Client: My target is a DUF5082 domain-containing protein from Bacillota: MSKSELIAQINKIHAIVNTSREKLKKLLAAKSKVDTIEIALKYIPENAESIKDSYDLYGAPYDVMATDEKQVITQANTDFKKVRETVSNELEQAIKQENTIISSNSYLLESLQKQLS

My starting design is a 65-residue minibinder: MPSLRSILRDALRLLEDGDFDHLEDAIDALERAAEDERSSSEARRFLREAVRIARELAEARDELR

This is the structural model for those sequences.
């Protein structure tokens, strides 16, 4: 391989590694953000009976009697936590993939730079 | 008018499935429900928090594209 061909290959690998490092930075930030999302949706009325007695004129978004509202809230918390775990795991796998790309290409880069010298 | 439970269930299912083509519509439906003045103040607070969580998860997952 000519010296100019070797330099061109080194430049290509530098670009690959730089692209993967930028992607890794974004993935790490996203994973940190996902892992810190607070999921604590609450059943807010202190006394569901006083709310039921007042009846809502069209407070209809509660298809909510007190029991039904608790069920919606519990299910929403459970499902959001499941999605958070799924997204966190997908981000972790993407992070591992980028780390593999970086380390294998960095090894190749070192070998090519030795050839140039 | 679709019930709150059904709107929330649809959005959560789309988030879990990763169906980004329909996820924006589901989040918009949640947001419209959260802004509906016919809803009690407690229901609107719950829905605004659900929209916040859904948006944060969707934004983070978008990095995988």
């Amino acid at each position: 391989m000519s010296k100019s061909e070797l330099i061109a290959q080194i430049n290509k690998i530098h670009a690959i590694v730089n692209t993967s490092r930028e992607k890794l930075k974004k993935l790490l930030a996203a994973k940190s953000k996902v892992d810190t999302i607070e999921i604590a949706l609450k059943y807010i009325p202190e006394n569901a009976e006083s709310i039921k007695d007042s009846y809502d004129l069209y407070g209809a978004p509660y298809d909510v009697m007190a029991t039904d509202e608790k069920q919606v809230i519990t299910q929403a918390n459970t499902d959001f936590k499941k999605v958070r775990e799924t997204v966190s795991n997908e981000l972790e796998q993407a992070i591992k993939q980028e780390n593999t790309i970086i380390s294998s290409n960095s090894y190749l880069l070192e070998s090519l730079q030795k050839q140039l010298s | 008018m679709p019930s709150l439970r059904s709107i929330l269930r649809d959005a959560l299912r789309l988030l879990e499935d990763g169906d980004f083509d329909h996820l924006e519509d589901a989040i918009d439906a949640l947001e419209r429900a959260a802004e509906d003045e016919r809803s009690s103040s407690e229901a609107r607070r719950f829905l605004r928090e659900a929209v916040r969580i859904a948006r944060e998860l969707a934004e983070a997952r978008d990095e995988l594209r």

How does it sit?

Consultant: Its first helix lays L8, L12 and L15 across target A76, F80 and V83. Its third surrounds target F80 with A50, I53, A54 and L57, while E59 and R61 form salt bridges to target K33 and E90. All structures and outcomes here come from computation, not experiment.

Client: Can the A50W, I53V, L57Y mutant out-bind this baseline?

Consultant: No, it is predicted to fall far short. V53 loses target I39 and L41, Y57 adds target V34, and the pose shifts. W50 may crowd target F80, but the mutations' effects cannot be separated.

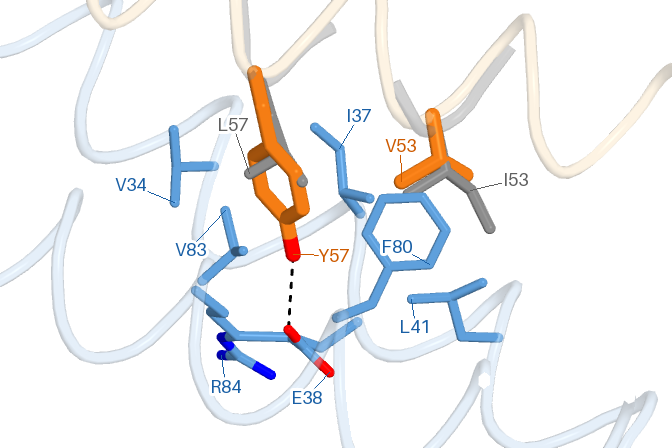
L57Y and I53V near target V34, I37, L41 and F80, with old side chains gray, new ones orange and target residues blue. Each close-up shows one of several predicted models, with close polar atoms joined by dashes; the text follows the consensus of the predictions, so the two can differ.

Client: Does A54W reduce affinity?

Consultant: Yes, predicted affinity decreases. Either side chain touches target F80, but binder L8 loses target A76, and binder E16 approaches the like-charged target D79. Tryptophan may be too bulky here.

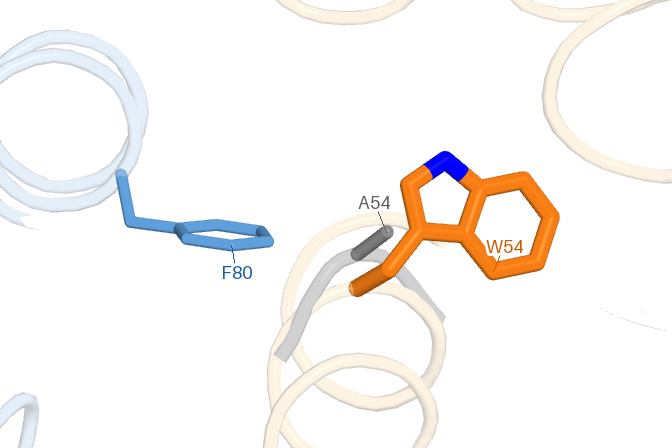
A54W beside target F80.

Client: Would R52L, I53L and E59A hurt the grip?

Consultant: Yes, they are expected to weaken it. The hydrogen bond to target E38's backbone and the salt bridge to target K33 disappear, and L53 misses target I37 and I39.

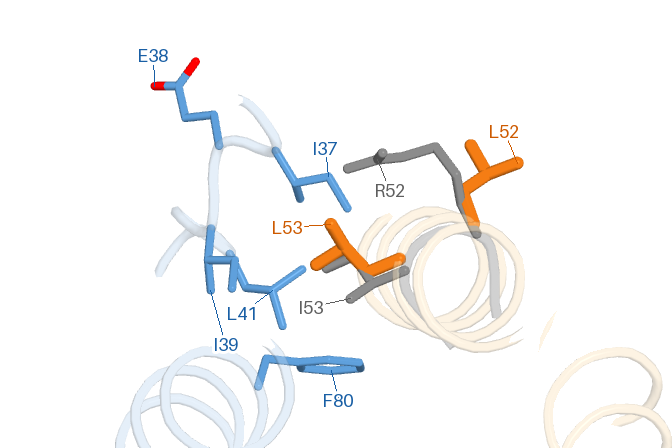
I53L and R52L near target I37, E38, I39 and F80.

Client: Can the L12E, A60I mutant beat the baseline?

Consultant: No, it is predicted to bind far worse, with no reliable placement to interpret. E12 puts a negative charge where leucine meets target D79 and F80, and I60 enlarges a residue that only grazes the target. Either could interfere.

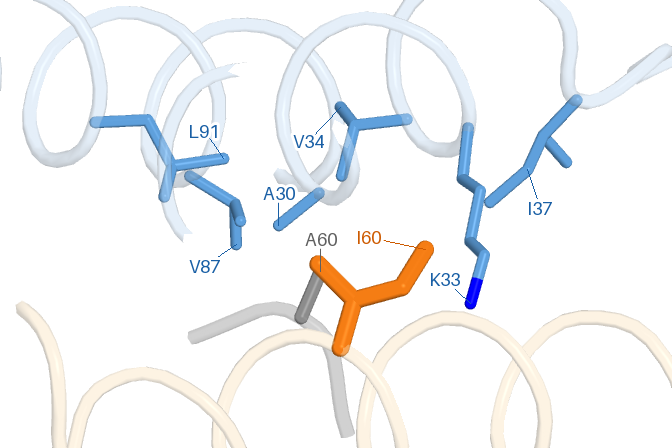
A60I among target A30, V34, V87 and L91.

Client: Do L15V and L57M reduce affinity?

Consultant: No, modelled affinity seems steady, and the baseline stays. V15 still meets target V83, while M57 keeps target F80, V83 and R84 but loses I37 as the pose shifts.

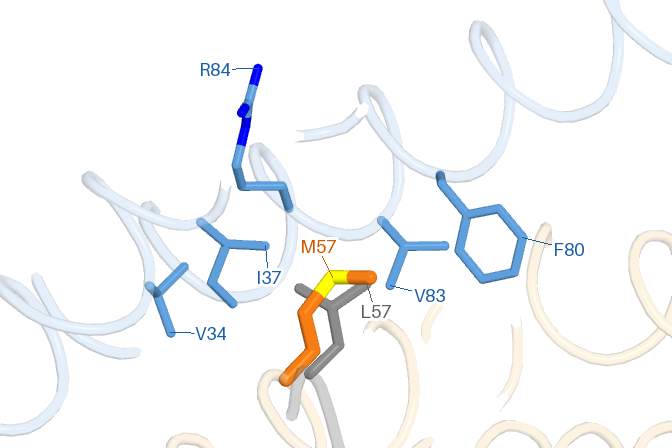
L57M near target I37, F80, V83 and R84.

Client: Would E42S hurt the grip?

Consultant: No, it is predicted to improve it, and this mutant becomes the baseline. Glutamate only brushes a target loop, whereas serine rests against that loop's Y43 and hydrogen-bonds to its I44 backbone. A short polar side chain probably fits more closely.

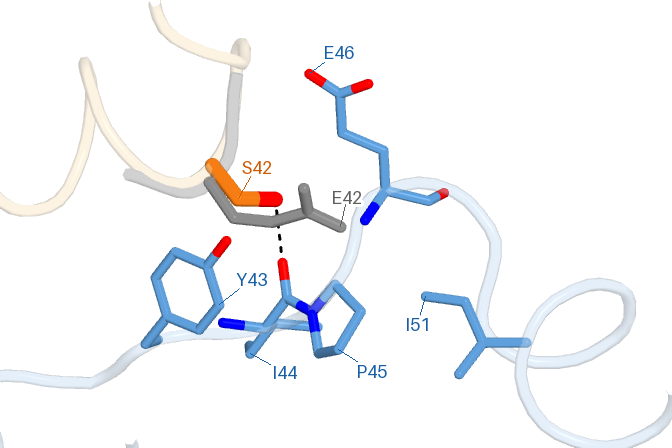
E42S beside target Y43, I44, P45 and E46.

Client: Can adding L12F and E63Y beat that baseline?

Consultant: No, computed binding is weaker. F12 adds target A76 to its neighbors D79 and F80, and Y63 reaches target K26 as well as A30. These added contacts do not explain the decline.

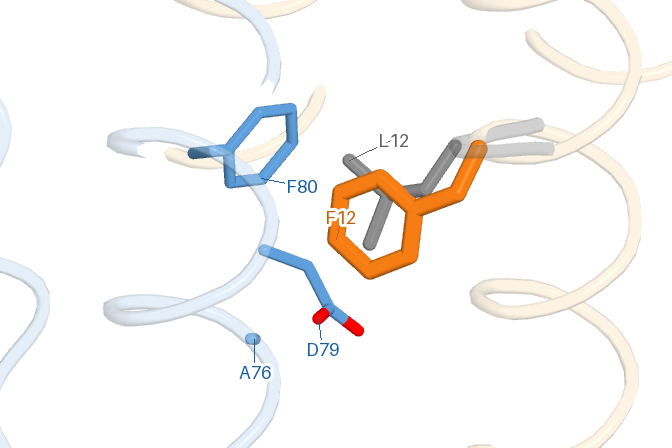
L12F beside target A76, D79 and F80.

Client: Do R61S and L64A reduce affinity?

Consultant: Yes, predicted affinity drops. The salt bridge to target E90 becomes a hydrogen bond. A64 still touches target E90 and L91, but presumably covers less of them than leucine.

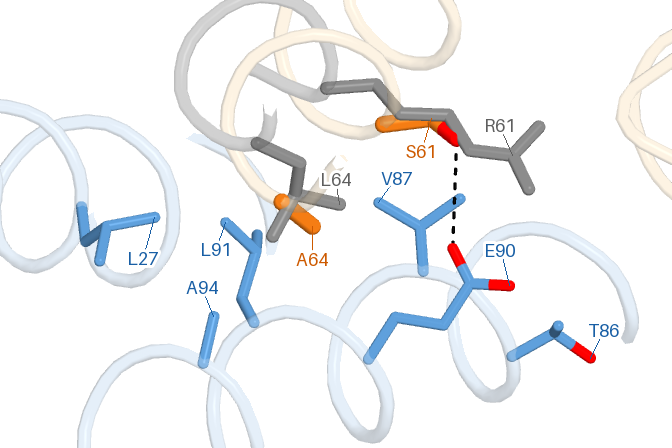
L64A and R61S near target V87, E90 and L91.

Client: Would S40H, A50E and L64I hurt the grip?

Consultant: Yes, modelled binding weakens greatly. H40 stays peripheral, and I64 gains target A94 and a backbone hydrogen bond to target K23. E50 puts a charge against hydrophobic target L41 and F80, a plausible but unproven cause.

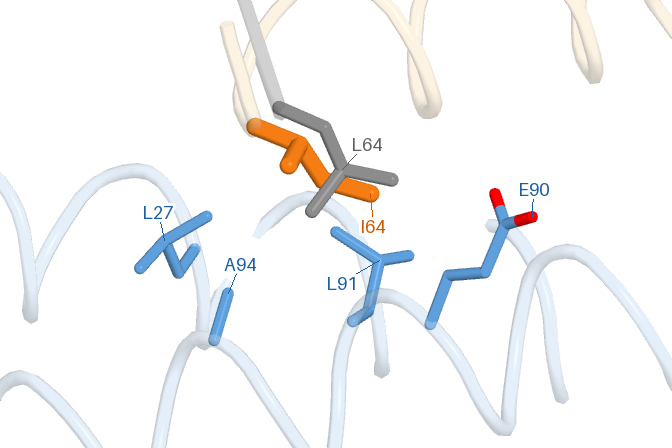
L64I near target L27, E90, L91 and A94.

Client: Can the L8Q, A50R, I53P mutant out-bind the baseline?

Consultant: No, it is expected to fall far short. R50 hydrogen-bonds to target N77, but Q8 trades target F80 for A76, P53 gives up most of isoleucine's contacts, and binder S42 releases the target loop. Proline may also distort the helix.

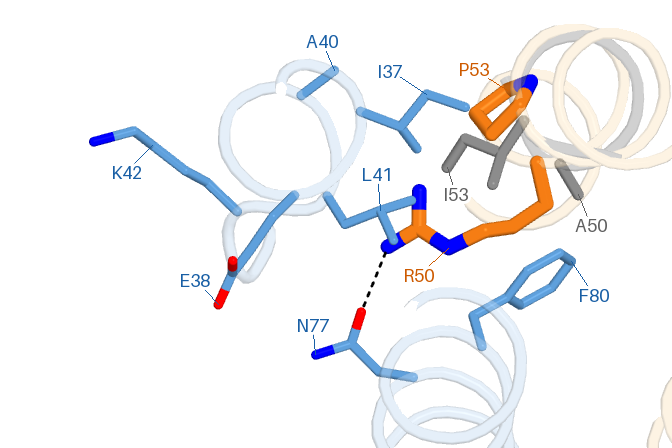
I53P and A50R near target I37, L41, N77 and F80.

Client: Do L12I, S41E and E63I reduce affinity?

Consultant: No, predicted affinity increases, so all three join E42S in the baseline. I12 touches target A76 as well as D79 and F80, while E41 has no lasting contact and I63 only skims target K26, L27 and A30. The earlier F12 also reaches target A76, so that contact alone does not explain the gain.

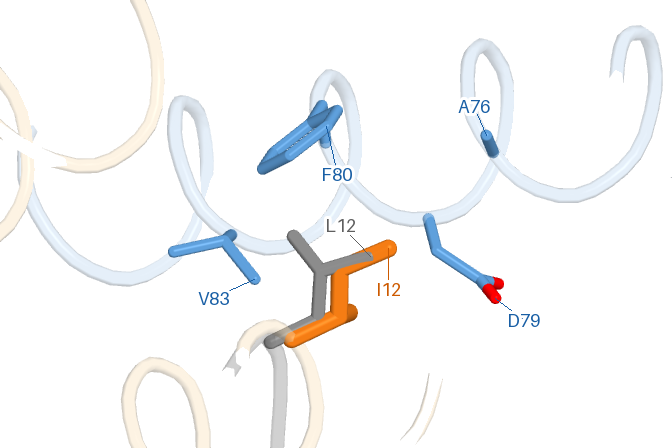
L12I beside target A76, D79, F80 and V83.

Client: Would A50S, R52N and A54Q hurt the grip?

Consultant: Yes, a large loss is predicted. N52 drops the hydrogen bond to target E38's backbone. S50 and Q54 set polar groups against target F80, where they may shed water without finding replacement partners.

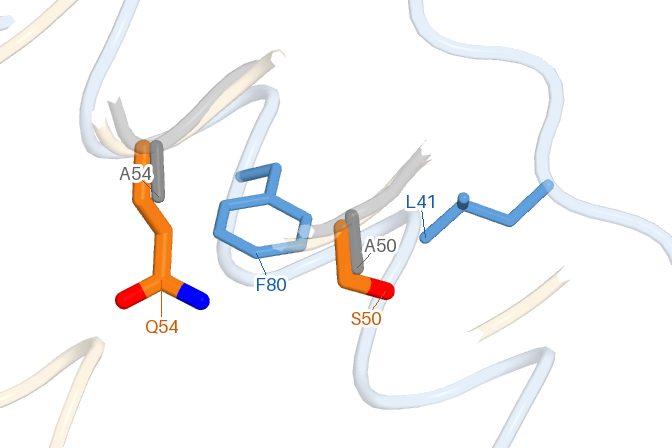
A50S and A54Q beside target L41 and F80.

Client: Can the L8V, F46M, A50R mutant beat the baseline?

Consultant: No, its computed binding is far weaker. V8 meets target V72, M46 adds target K42 and Y43, and R50 hydrogen-bonds to target I39, I73 and N77. However, the binder loses its links to target K82 and E38. The new bonds may not repay the cost of burying arginine.

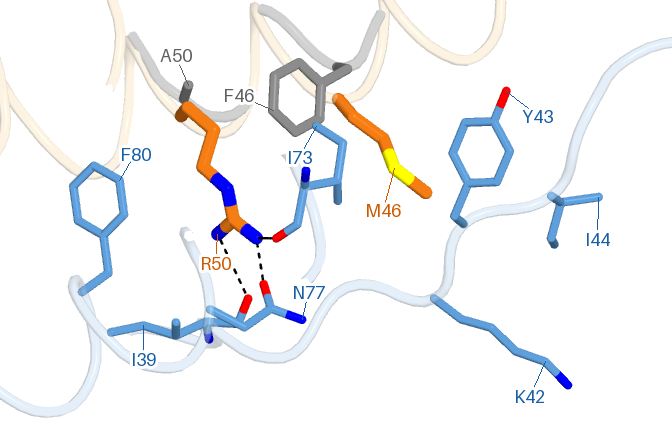
F46M and A50R near target I39, Y43, I73, N77 and F80.

Client: Does S40L reduce affinity?

Consultant: Yes, predicted affinity falls sharply. In the baseline, this binder loop serine hydrogen-bonds to target Y55's backbone. Leucine leans on target Y43 instead, which suggests that a small polar group matters more here than hydrophobic contact.

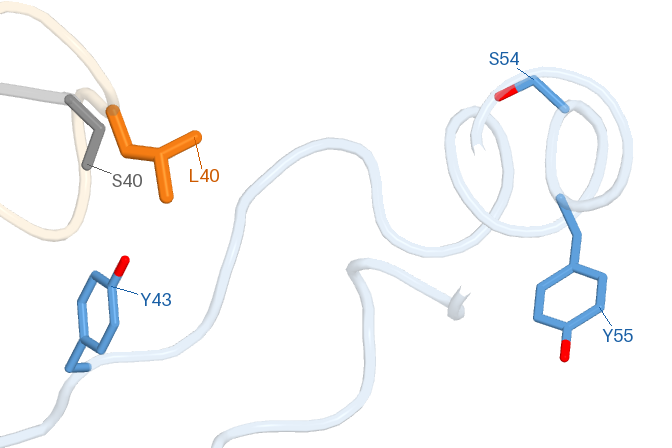
S40L near target Y43, S54 and Y55.

Client: Would R5Y, L15I and A50V hurt the grip?

Consultant: Yes, weaker binding is expected. Y5 keeps target V72 but loses arginine's salt bridge to target D68 and hydrogen bond to target Y58. I15 retains target V83, and V50 adds target F80, apparently without compensating.

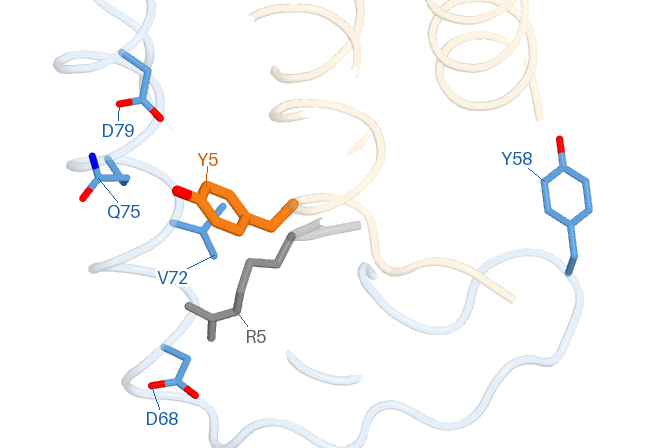
R5Y near target Y58, D68 and V72.

Client: Can the F46Y, I53W mutant out-bind the baseline?

Consultant: Yes, it is predicted to, and it becomes the baseline. Y46 keeps target L41 and I73 and adds hydrogen bonds to target N77. W53 leaves target L41 but spans I37, I39 and F80, hydrogen-bonding to target E38's backbone. The pose shifts, costing the salt bridge to target K82 and the bond to target I44. Both mutations pair a ring with a polar group, and either could be responsible.

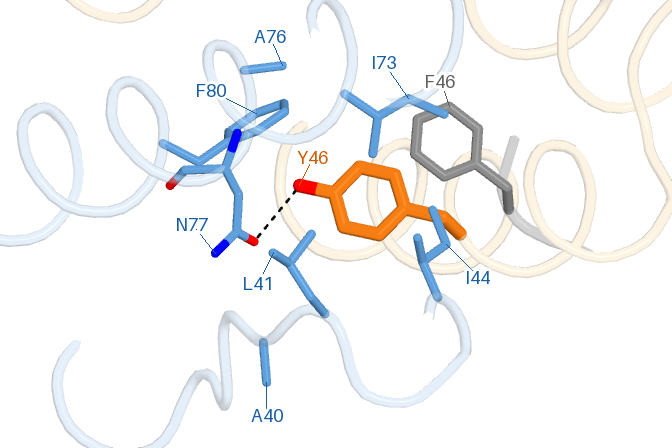
F46Y near target L41, I73, N77 and F80.

Client: Do L15F, A50N and E59Y reduce affinity?

Consultant: Yes, modelled affinity decreases greatly. F15 makes fuller contact with target F80 and V83, but polar N50 only grazes that F80, and Y59 loses the salt bridge to target K33. Binder S40 and S42 also lose hydrogen bonds.

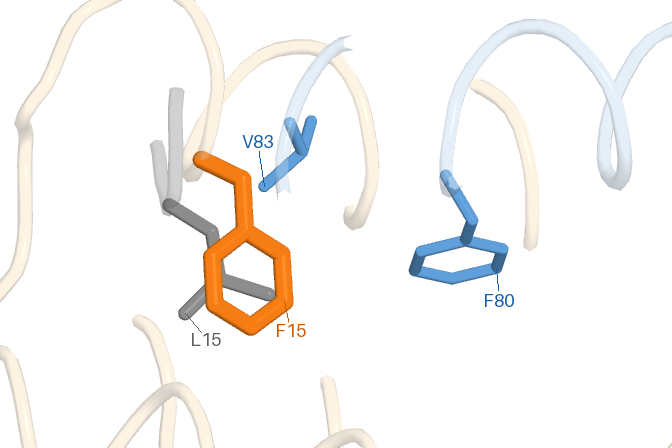
L15F beside target F80 and V83.

Client: Which design is best overall?

Consultant: The one carrying L12I, S41E, E42S, F46Y, I53W and E63I, predicted to bind far better than the start: MPSLRSILRDAIRLLEDGDFDHLEDAIDALERAAEDERSSESARRYLREAVRWARELAEARDILR

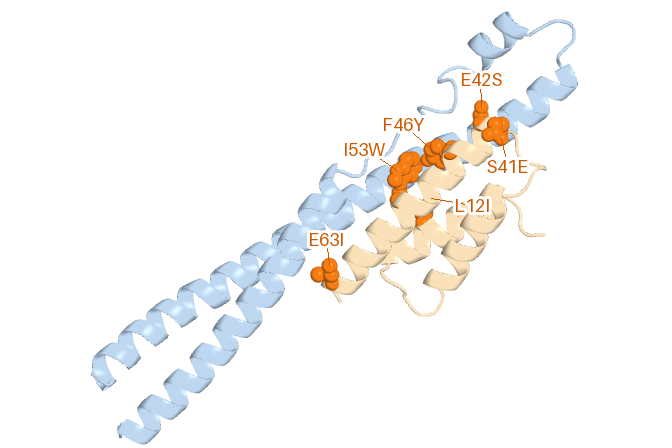
The final complex, with the target pale blue, the binder pale orange and the side chains that differ from the start as orange spheres.

Client: What does this target want from a binder?

Consultant: The predictions favor hydrophobic cover over target I37, A76, F80 and V87, supplied by binder L8, I12, W53 and L57, with L64 against target L91. They favor aromatics that also hydrogen-bond at binder positions 46 and 53, at least as a pair. At the edges, they favor small polar S40 and S42, and charged E59 and R61 opposite target K33 and E90, though the evidence for those salt bridges comes from combined mutations.

They also favor keeping alanine at binder positions 50 and 54, beside target F80: every mutant replacing either fares worse, although only A54W is tested alone. Avoid bulk or charge there, leucine at binder position 40, and probably proline within the third helix. Extra contacts alone do not guarantee stronger predicted binding.